# A minibinder against a four-helix bundle from Agathobaculum

The target is a four-helix bundle protein from Agathobaculum, possibly a single domain of a longer chain.

Target sequence: MSQNSILLEKSLHFSVRIVKLHRLLHRHEDDLSAELLKHAAAIGSAVSCADCALSRRDLAESLNEALRETAQTEYWLRLLTLTDDVDVRTGASLLSDCTELRRLLTAAASAAN

Its site combined the hydrophobic helical residues Ile6, Leu59, Leu63 and Leu104 with the alanines at 107, 108, 111 and 112. Loops around Ser5 and Leu54 bordered it, as did the charged Lys10, Asp51, Arg56 and Arg103. The starting binder, 63 residues long, met this surface through its second and third helices.

Starting binder: MTPEEYSELLAEAYREYRREGLSPAQVFLDLAVLFVRAAEESGDDSEAGMSILRRQLDELFDE

Modelled complex:
Amino acid sequence: MSQNSILLEKSLHFSVRIVKLHRLLHRHEDDLSAELLKHAAAIGSAVSCADCALSRRDLAESLNEALRETAQTEYWLRLLTLTDDVDVRTGASLLSDCTELRRLLTAAASAAN
Amino acid sequence: MTPEEYSELLAEAYREYRREGLSPAQVFLDLAVLFVRAAEESGDDSEAGMSILRRQLDELFDE
């Protein structure tokens, strides 16, 4: 039975939190929470591809994509917090999770490239 | 953590993951997280561990 990497599990947990946030915001926001969800989910999607990589090149490409998506996600979290669409404590907590993912992905991507 | 300690963790993890049937990518990803966490707990920068992983990565895929 294949086991998910630690990084994939952390990415999934973060994605679940963003999905739940998106469901709360969806009734009040057209595009902004959808942009957050798109980029946040893409982190885990790219890490899932990294988990399955068959070459160093594929691994690095997947990690570079995941890293890019963390930067996008951080931007949208900051924006939604600054517009008061996301409560400041929730926004800080989610940003902390995303920043941890970005730190891990930075190290992993650097080693894979 | 010392370079020797990182190298020992890598060797042990590599043998254990091969016995469990995990892919080289999964081994690399888990070791990257563990090495970053080890460096953070020691107050060190993680570059020593990442350099070891970088040097060993092609071997992981070529095995």

All structures and binding effects described here were computed, and none is an experimental observation.

## Glycine for Ala25, asparagine for Arg54

With glycine in place of Ala25 and asparagine in place of Arg54, the binder was more likely to bind, by the model. Gly25 still grazed the target near Asp51, while Asn54 traded arginine's hydrogen bonds with target Ser110 for one to the Ala111 backbone. Binder Gln26 gained a backbone hydrogen bond with target Asp51. Smaller residues may have allowed a closer fit, though neither substitution was tested alone. This variant became the running best.

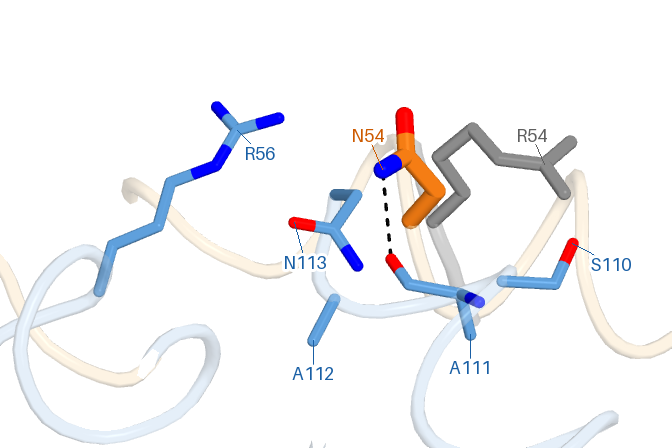
Asparagine (orange) in place of binder Arg54 (gray), with target residues including Ser110 and Ala111 in blue. In every panel, a dashed line is a polar contact in that particular model; the text counts only contacts that most of the models share.

## Methionine for Arg37, histidine for Phe61

Methionine in place of Arg37, with histidine in place of Phe61, was predicted to be severely damaging, and no reliable complex emerged. Arg37 had sat near the like charge of target Lys10, so its removal seems the less likely cause. Phe61 had covered target residues Ala53 to Arg56 and Leu59, a patch that may suit polar histidine poorly. The running best stood.

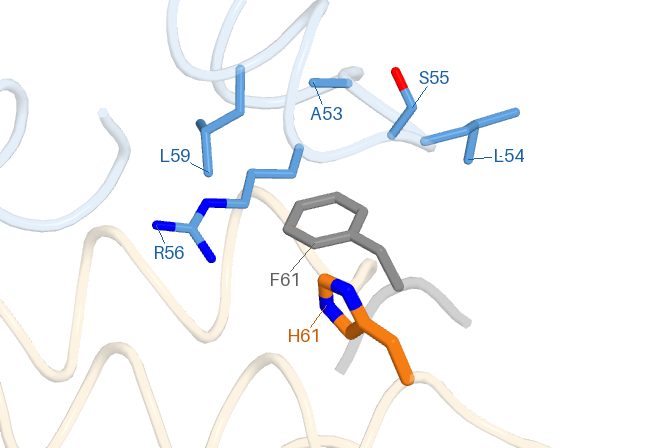
Histidine in place of binder Phe61, beside target Leu54, Arg56 and Leu59.

## Arginine for Leu29, asparagine for Glu40

Arginine in place of Leu29 and asparagine in place of Glu40 were expected to hurt greatly, and were dropped. The model could not place this binder with confidence. Leu29 had nestled among target Ser5, Ala50, Asp51 and Leu63, where a charge would probably be costly to bury, and Glu40 had formed a salt bridge with target Arg103.

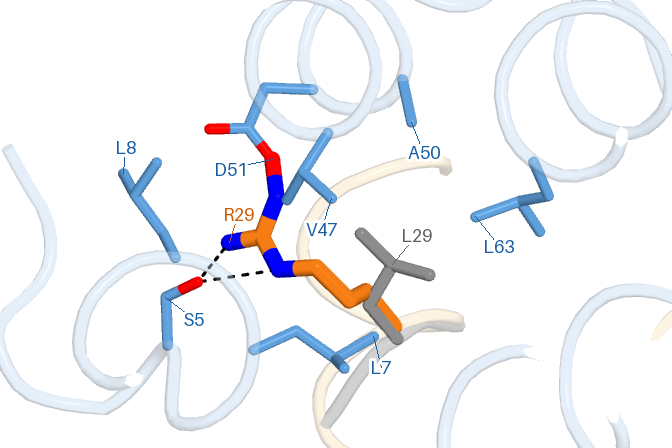
Arginine in place of binder Leu29, near target Ser5, Ala50, Asp51 and Leu63.

## Phenylalanine for Leu29, glycine for Met50

The variant with phenylalanine in place of Leu29 and glycine in place of Met50 was far less likely to bind, by the model, and was discarded. Its position on the target was uncertain. The ring may have been too bulky for leucine's niche, while glycine removed a side chain that had lain against target Ala107 and Ala111.

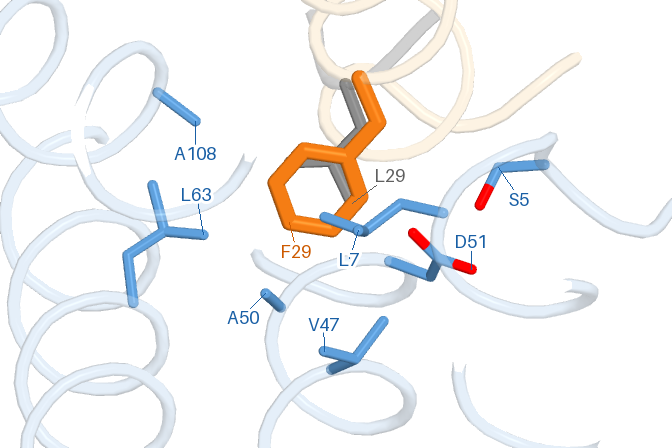
Phenylalanine in place of binder Leu29, near target Ala50, Asp51 and Leu63.

## Leucine for Phe28, glutamate for Val36

Leucine in place of Phe28, with glutamate in place of Val36, was predicted to be strongly damaging and was not kept. Phe28 had reached target Leu59, Leu63, Ala108, Ala111 and Ala112, whereas leucine retained only Leu59. Glu36 gained a salt bridge with target Arg103, but also brought a charge against Leu104, which may have outweighed it.

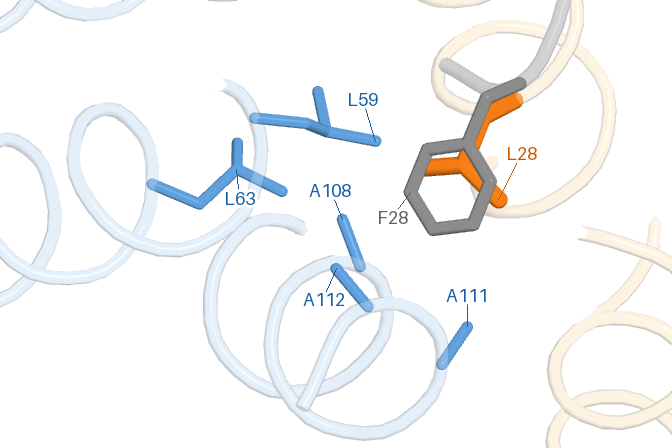
Leucine in place of binder Phe28, facing target Leu59, Leu63 and Ala111.

## Lysine for Gln26, glycine for Ser46

Lysine in place of Gln26 and glycine in place of Ser46 were predicted to be tolerated, leaving the running best unchanged. Lys26 kept the backbone hydrogen bond with target Asp51, which needs no particular side chain, and exchanged a bond to the Gln3 backbone for one to Ser2. Binder Ser46 had only brushed target Ala107, so there was probably little to lose.

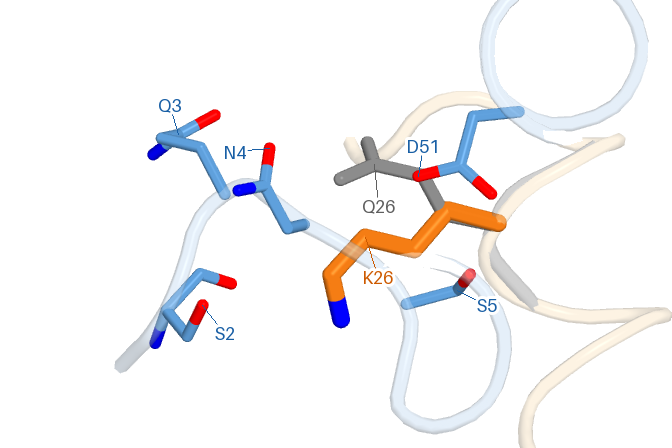
Lysine in place of binder Gln26, beside target Ser2 to Ser5 and Asp51.

## Leucine for Asn54, tyrosine for Leu57

Leucine in place of Asn54, together with tyrosine in place of Leu57, was expected to hurt badly, and the pair was set aside. Leucine could not reproduce asparagine's hydrogen bond to target Ala111 and lay against Arg56 instead. Tyr57 touched target Arg56 and Leu59 but lost Ala112. Contacts also vanished at binder Phe28, Leu53 and Phe61, suggesting that the added bulk disturbed the fit.

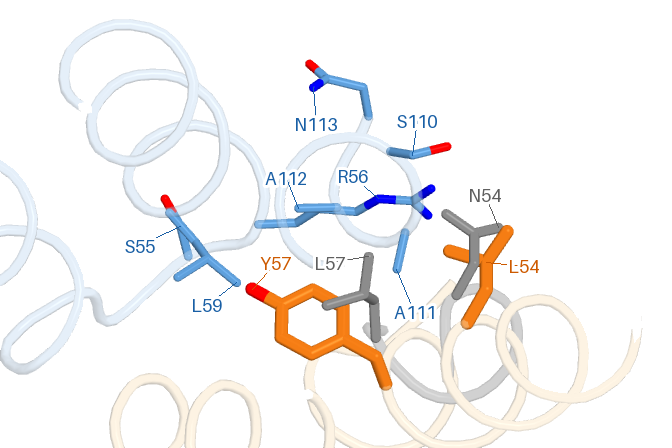
Tyrosine in place of binder Leu57 and leucine in place of Asn54, near target Arg56, Leu59 and Ala111.

## Arginine for Gly25, isoleucine for Leu29

Arginine in place of Gly25 and isoleucine in place of Leu29 made binding far less likely, by the model, with no dependable arrangement of the chains. Gly25 had lain close to target Ala50, Asp51 and Ala53, perhaps leaving no room for arginine. Isoleucine branches nearer the backbone than leucine and may also have fitted poorly. Neither was retained.

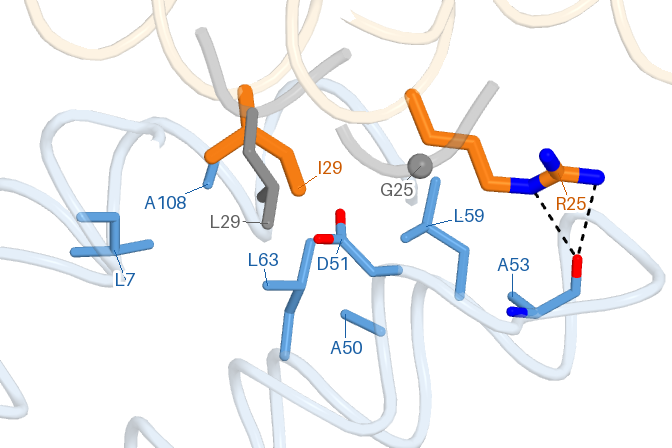
Isoleucine in place of binder Leu29 and arginine in place of Gly25, near target Ala50, Asp51 and Ala53.

## Valine for Phe28, asparagine for Asp58

Valine in place of Phe28, with asparagine in place of Asp58, was predicted to be about neutral and did not displace the running best. Valine touched only target Leu59, and Asn58 reduced the salt bridge with target Arg56 to a hydrogen bond. The contacts do not explain why this cost so little, but the aromatic ring was apparently dispensable in this pairing.

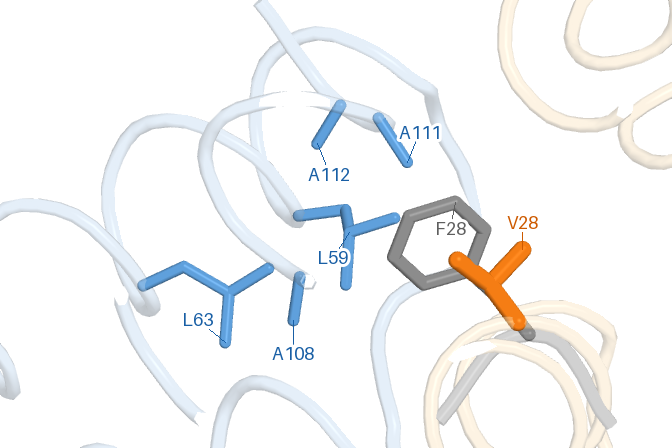
Valine in place of binder Phe28, facing target Leu59, Ala108 and Ala111.

## Methionine for Ser23, tryptophan for Phe61

Methionine in place of Ser23 and tryptophan in place of Phe61 were predicted to be highly damaging, and were rejected. Methionine lost serine's hydrogen bond to the backbone of target Asp51, and binder Gln26 and Leu29 also lost contacts with that residue. Trp61 gained a hydrogen bond to the target's Leu54 backbone but left Arg56. Loosening around Asp51 and the larger ring were both plausible causes.

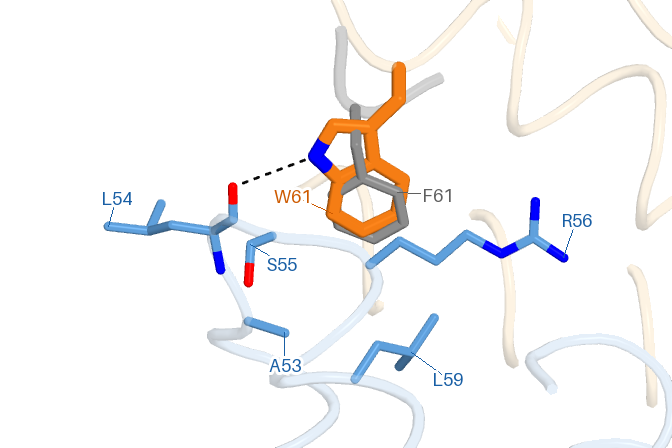
Tryptophan in place of binder Phe61, beside target Leu54, Arg56 and Leu59.

## Glutamine for Glu20, alanine for Leu57

Glutamine in place of Glu20 and alanine in place of Leu57 were predicted to be advantageous. Gln20 lightly touched target Gln3, where glutamate had made no lasting contact. Ala57 stayed against target Arg56 but gave up Ala112. Binder Leu29 regained target Leu59, while Phe28 lost Leu63 and Ala108. The smaller side chain may have let the helices settle differently, though the contacts offer no clear explanation. Both substitutions entered the running best.

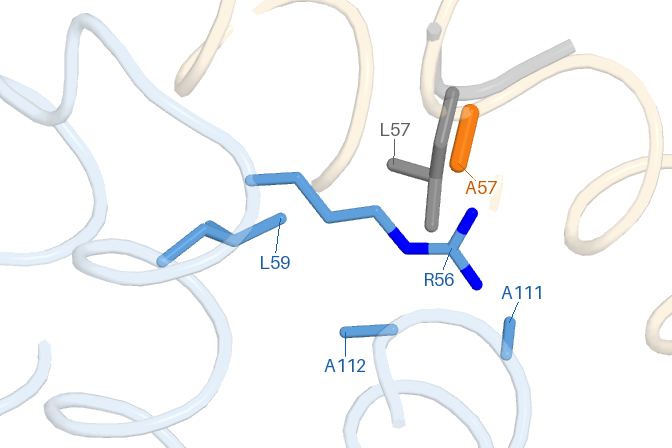
Alanine in place of binder Leu57, near target Arg56, Leu59 and Ala112.

## Arginine for Phe28, alanine for Val36

With arginine in place of Phe28 and alanine in place of Val36, the binder was much less likely to bind, by the model, and had no convincing placement. Arginine introduced a charge where the ring had met target Leu59, Ala111 and Ala112, and alanine probably covered less of target Leu104. The running best was retained.

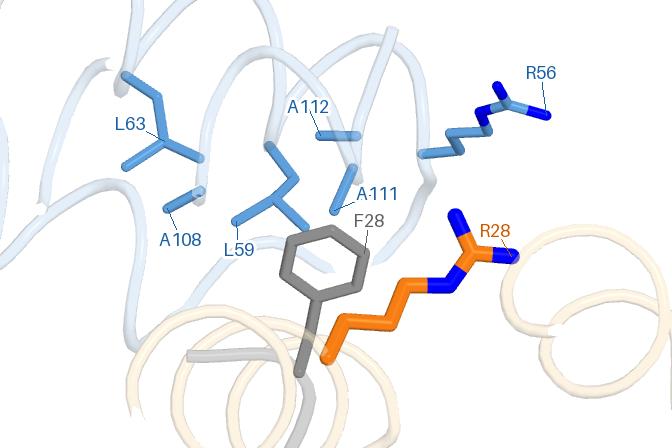
Arginine in place of binder Phe28, facing target Leu59, Ala111 and Ala112.

## Asparagine for Asp30, aspartate for Glu40

Asparagine in place of Asp30 and aspartate in place of Glu40 were expected to make little difference, and were not carried forward. Asn30 still lay against target Ser5 and Ile6 and hydrogen-bonded to the Ile6 backbone, suggesting that this contact needed no charge. The shorter Asp40 still formed the salt bridge with target Arg103.

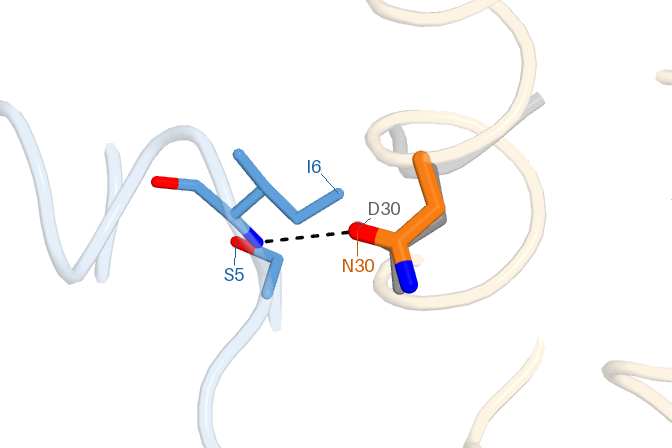
Asparagine in place of binder Asp30, beside target Ser5 and Ile6.

## Isoleucine for Phe28, leucine for Phe61

Isoleucine in place of Phe28, combined with leucine in place of Phe61, was predicted to be very damaging and was abandoned. Ile28 touched only target Leu59, and Leu61 lost target Ala53. Since valine had been tolerated at 28 with similarly sparse contact, suspicion fell on position 61 or on losing both rings together.

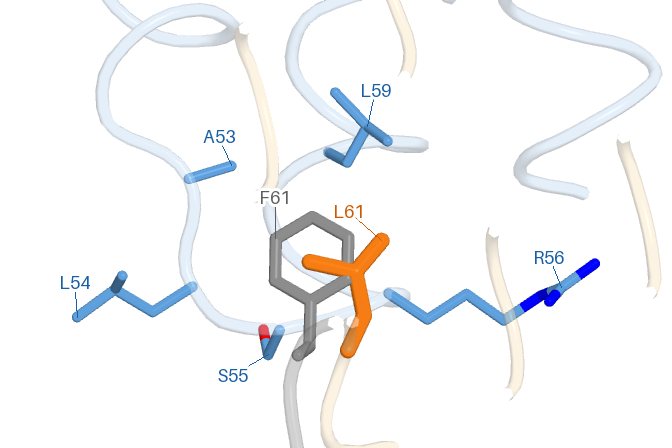
Leucine in place of binder Phe61, beside target Ala53, Leu54 and Leu59.

## Glutamine for Phe28, glutamate for Arg37

Glutamine in place of Phe28 and glutamate in place of Arg37 were expected to hurt substantially, so the running best stayed. Gln28 kept contact with target Leu59 and hydrogen-bonded to the Ala111 backbone, while binder Asn54 lost its own bond there. Glu37 removed the like-charge pairing with target Lys10 but scarcely reached it. A polar amide may have been ill suited to the hydrophobic patch.

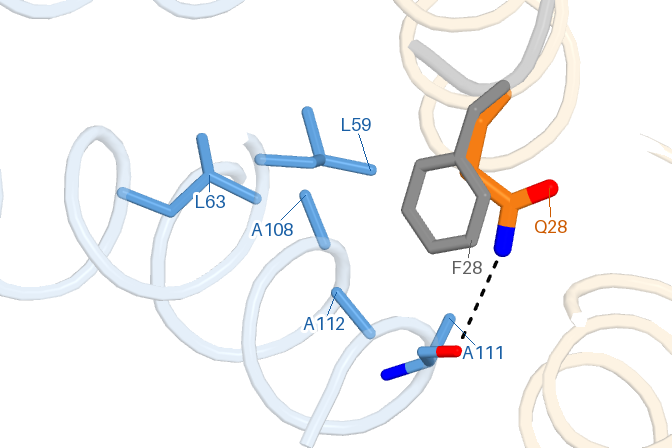
Glutamine in place of binder Phe28, facing target Leu59 and Ala111.

## Phenylalanine for Gly25, leucine for Phe28

Phenylalanine in place of Gly25, with leucine in place of Phe28, left binding much less likely, by the model, and was not adopted. Phe25 spread across target Ala53 to Ser55 and Leu59, but glycine's backbone hydrogen bond with Ala53 disappeared, as did binder Ser23's bond to target Asp51. Leu28 kept target Ala111 and Ala112 but lost Leu59. The new ring may have wedged the chains apart.

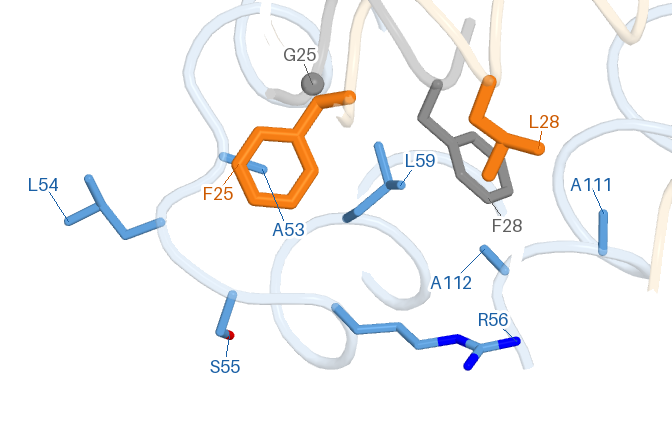
Phenylalanine in place of binder Gly25 and leucine in place of Phe28, near target Ala53, Leu59 and Ala111.

## Leucine for Val36, valine for Leu53

Leucine in place of Val36 and valine in place of Leu53 were predicted to be markedly damaging, and were left behind. Leu36 added target Ala107 to its contact with Leu104, and Val53 still met target Ala111. Elsewhere, binder Leu29 lost target Leu59 and binder Met50 lost Ala111. These modest changes hardly explain so large an effect, although valine's weaker preference for helices may have contributed.

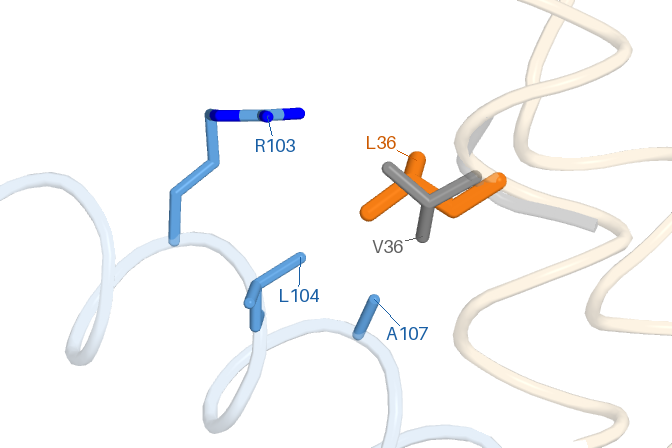
Leucine in place of binder Val36, beside target Arg103, Leu104 and Ala107.

## Lysine for Leu29, threonine for Leu53

Lysine in place of Leu29 and threonine in place of Leu53 were expected to hurt severely, and yielded no trustworthy complex. Lysine would have carried a charge toward target Leu59 and Leu63, while threonine offered less hydrophobic surface to target Ala111. The running best was unchanged.

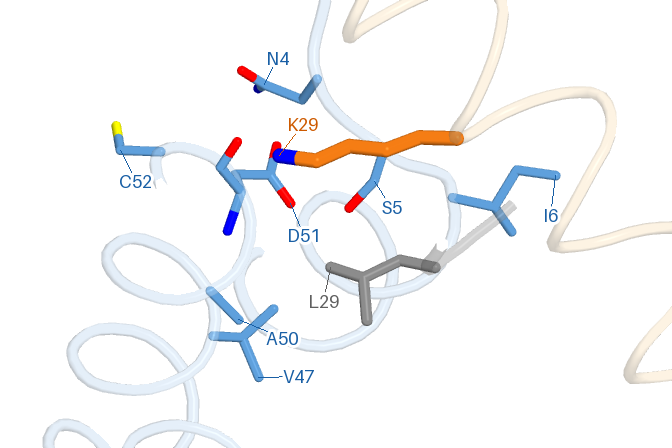
Lysine in place of binder Leu29, laid onto the earlier design's pose near target Ser5, Ala50 and Asp51.

## The best design

The overall best carried Gln20, Gly25, Asn54 and Ala57. It had a confidently modelled interface and was far more likely to bind than the starting design, by the model.

Final binder: MTPEEYSELLAEAYREYRRQGLSPGQVFLDLAVLFVRAAEESGDDSEAGMSILNRQADELFDE

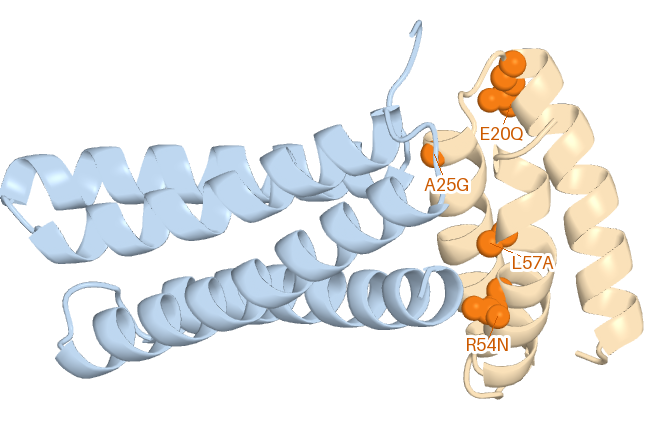
The whole final complex, with the target in pale blue, the binder in pale orange and side chains that differ from the start as orange spheres.

## What the target wants

The predictions favored a closely fitted hydrophobic core, although substitutions always came in pairs and single-position preferences remain inferences. Binder Leu29 sat against target Ala50, Leu59 and Leu63, and every variant replacing it lost a reliable placement. Phenylalanine was favored at 61 against the target's Ala53 to Ser55 loop, valine at 36 against Leu104, and Met50 and Leu53 against Ala111. Position 28 appeared to suit a hydrophobic residue, with phenylalanine retained and valine tolerated, though variants with leucine or isoleucine fared poorly.

Around this core, the predictions favored small residues and hydrogen bonds to the target's backbone: Ser23 to Asp51, Gly25 to Ala53 and Asn54 to Ala111, with alanine at 57. The polar edge was more forgiving, accepting lysine at 26, asparagine at 30 or 58, and either acid at 40 opposite target Arg103. The predictions argued against bulk at 25, large residues at 54 and 57 together, and charged or polar side chains at 28 and 29. A new salt bridge or hydrogen bond was no assurance of better predicted binding when the surrounding fit was disturbed.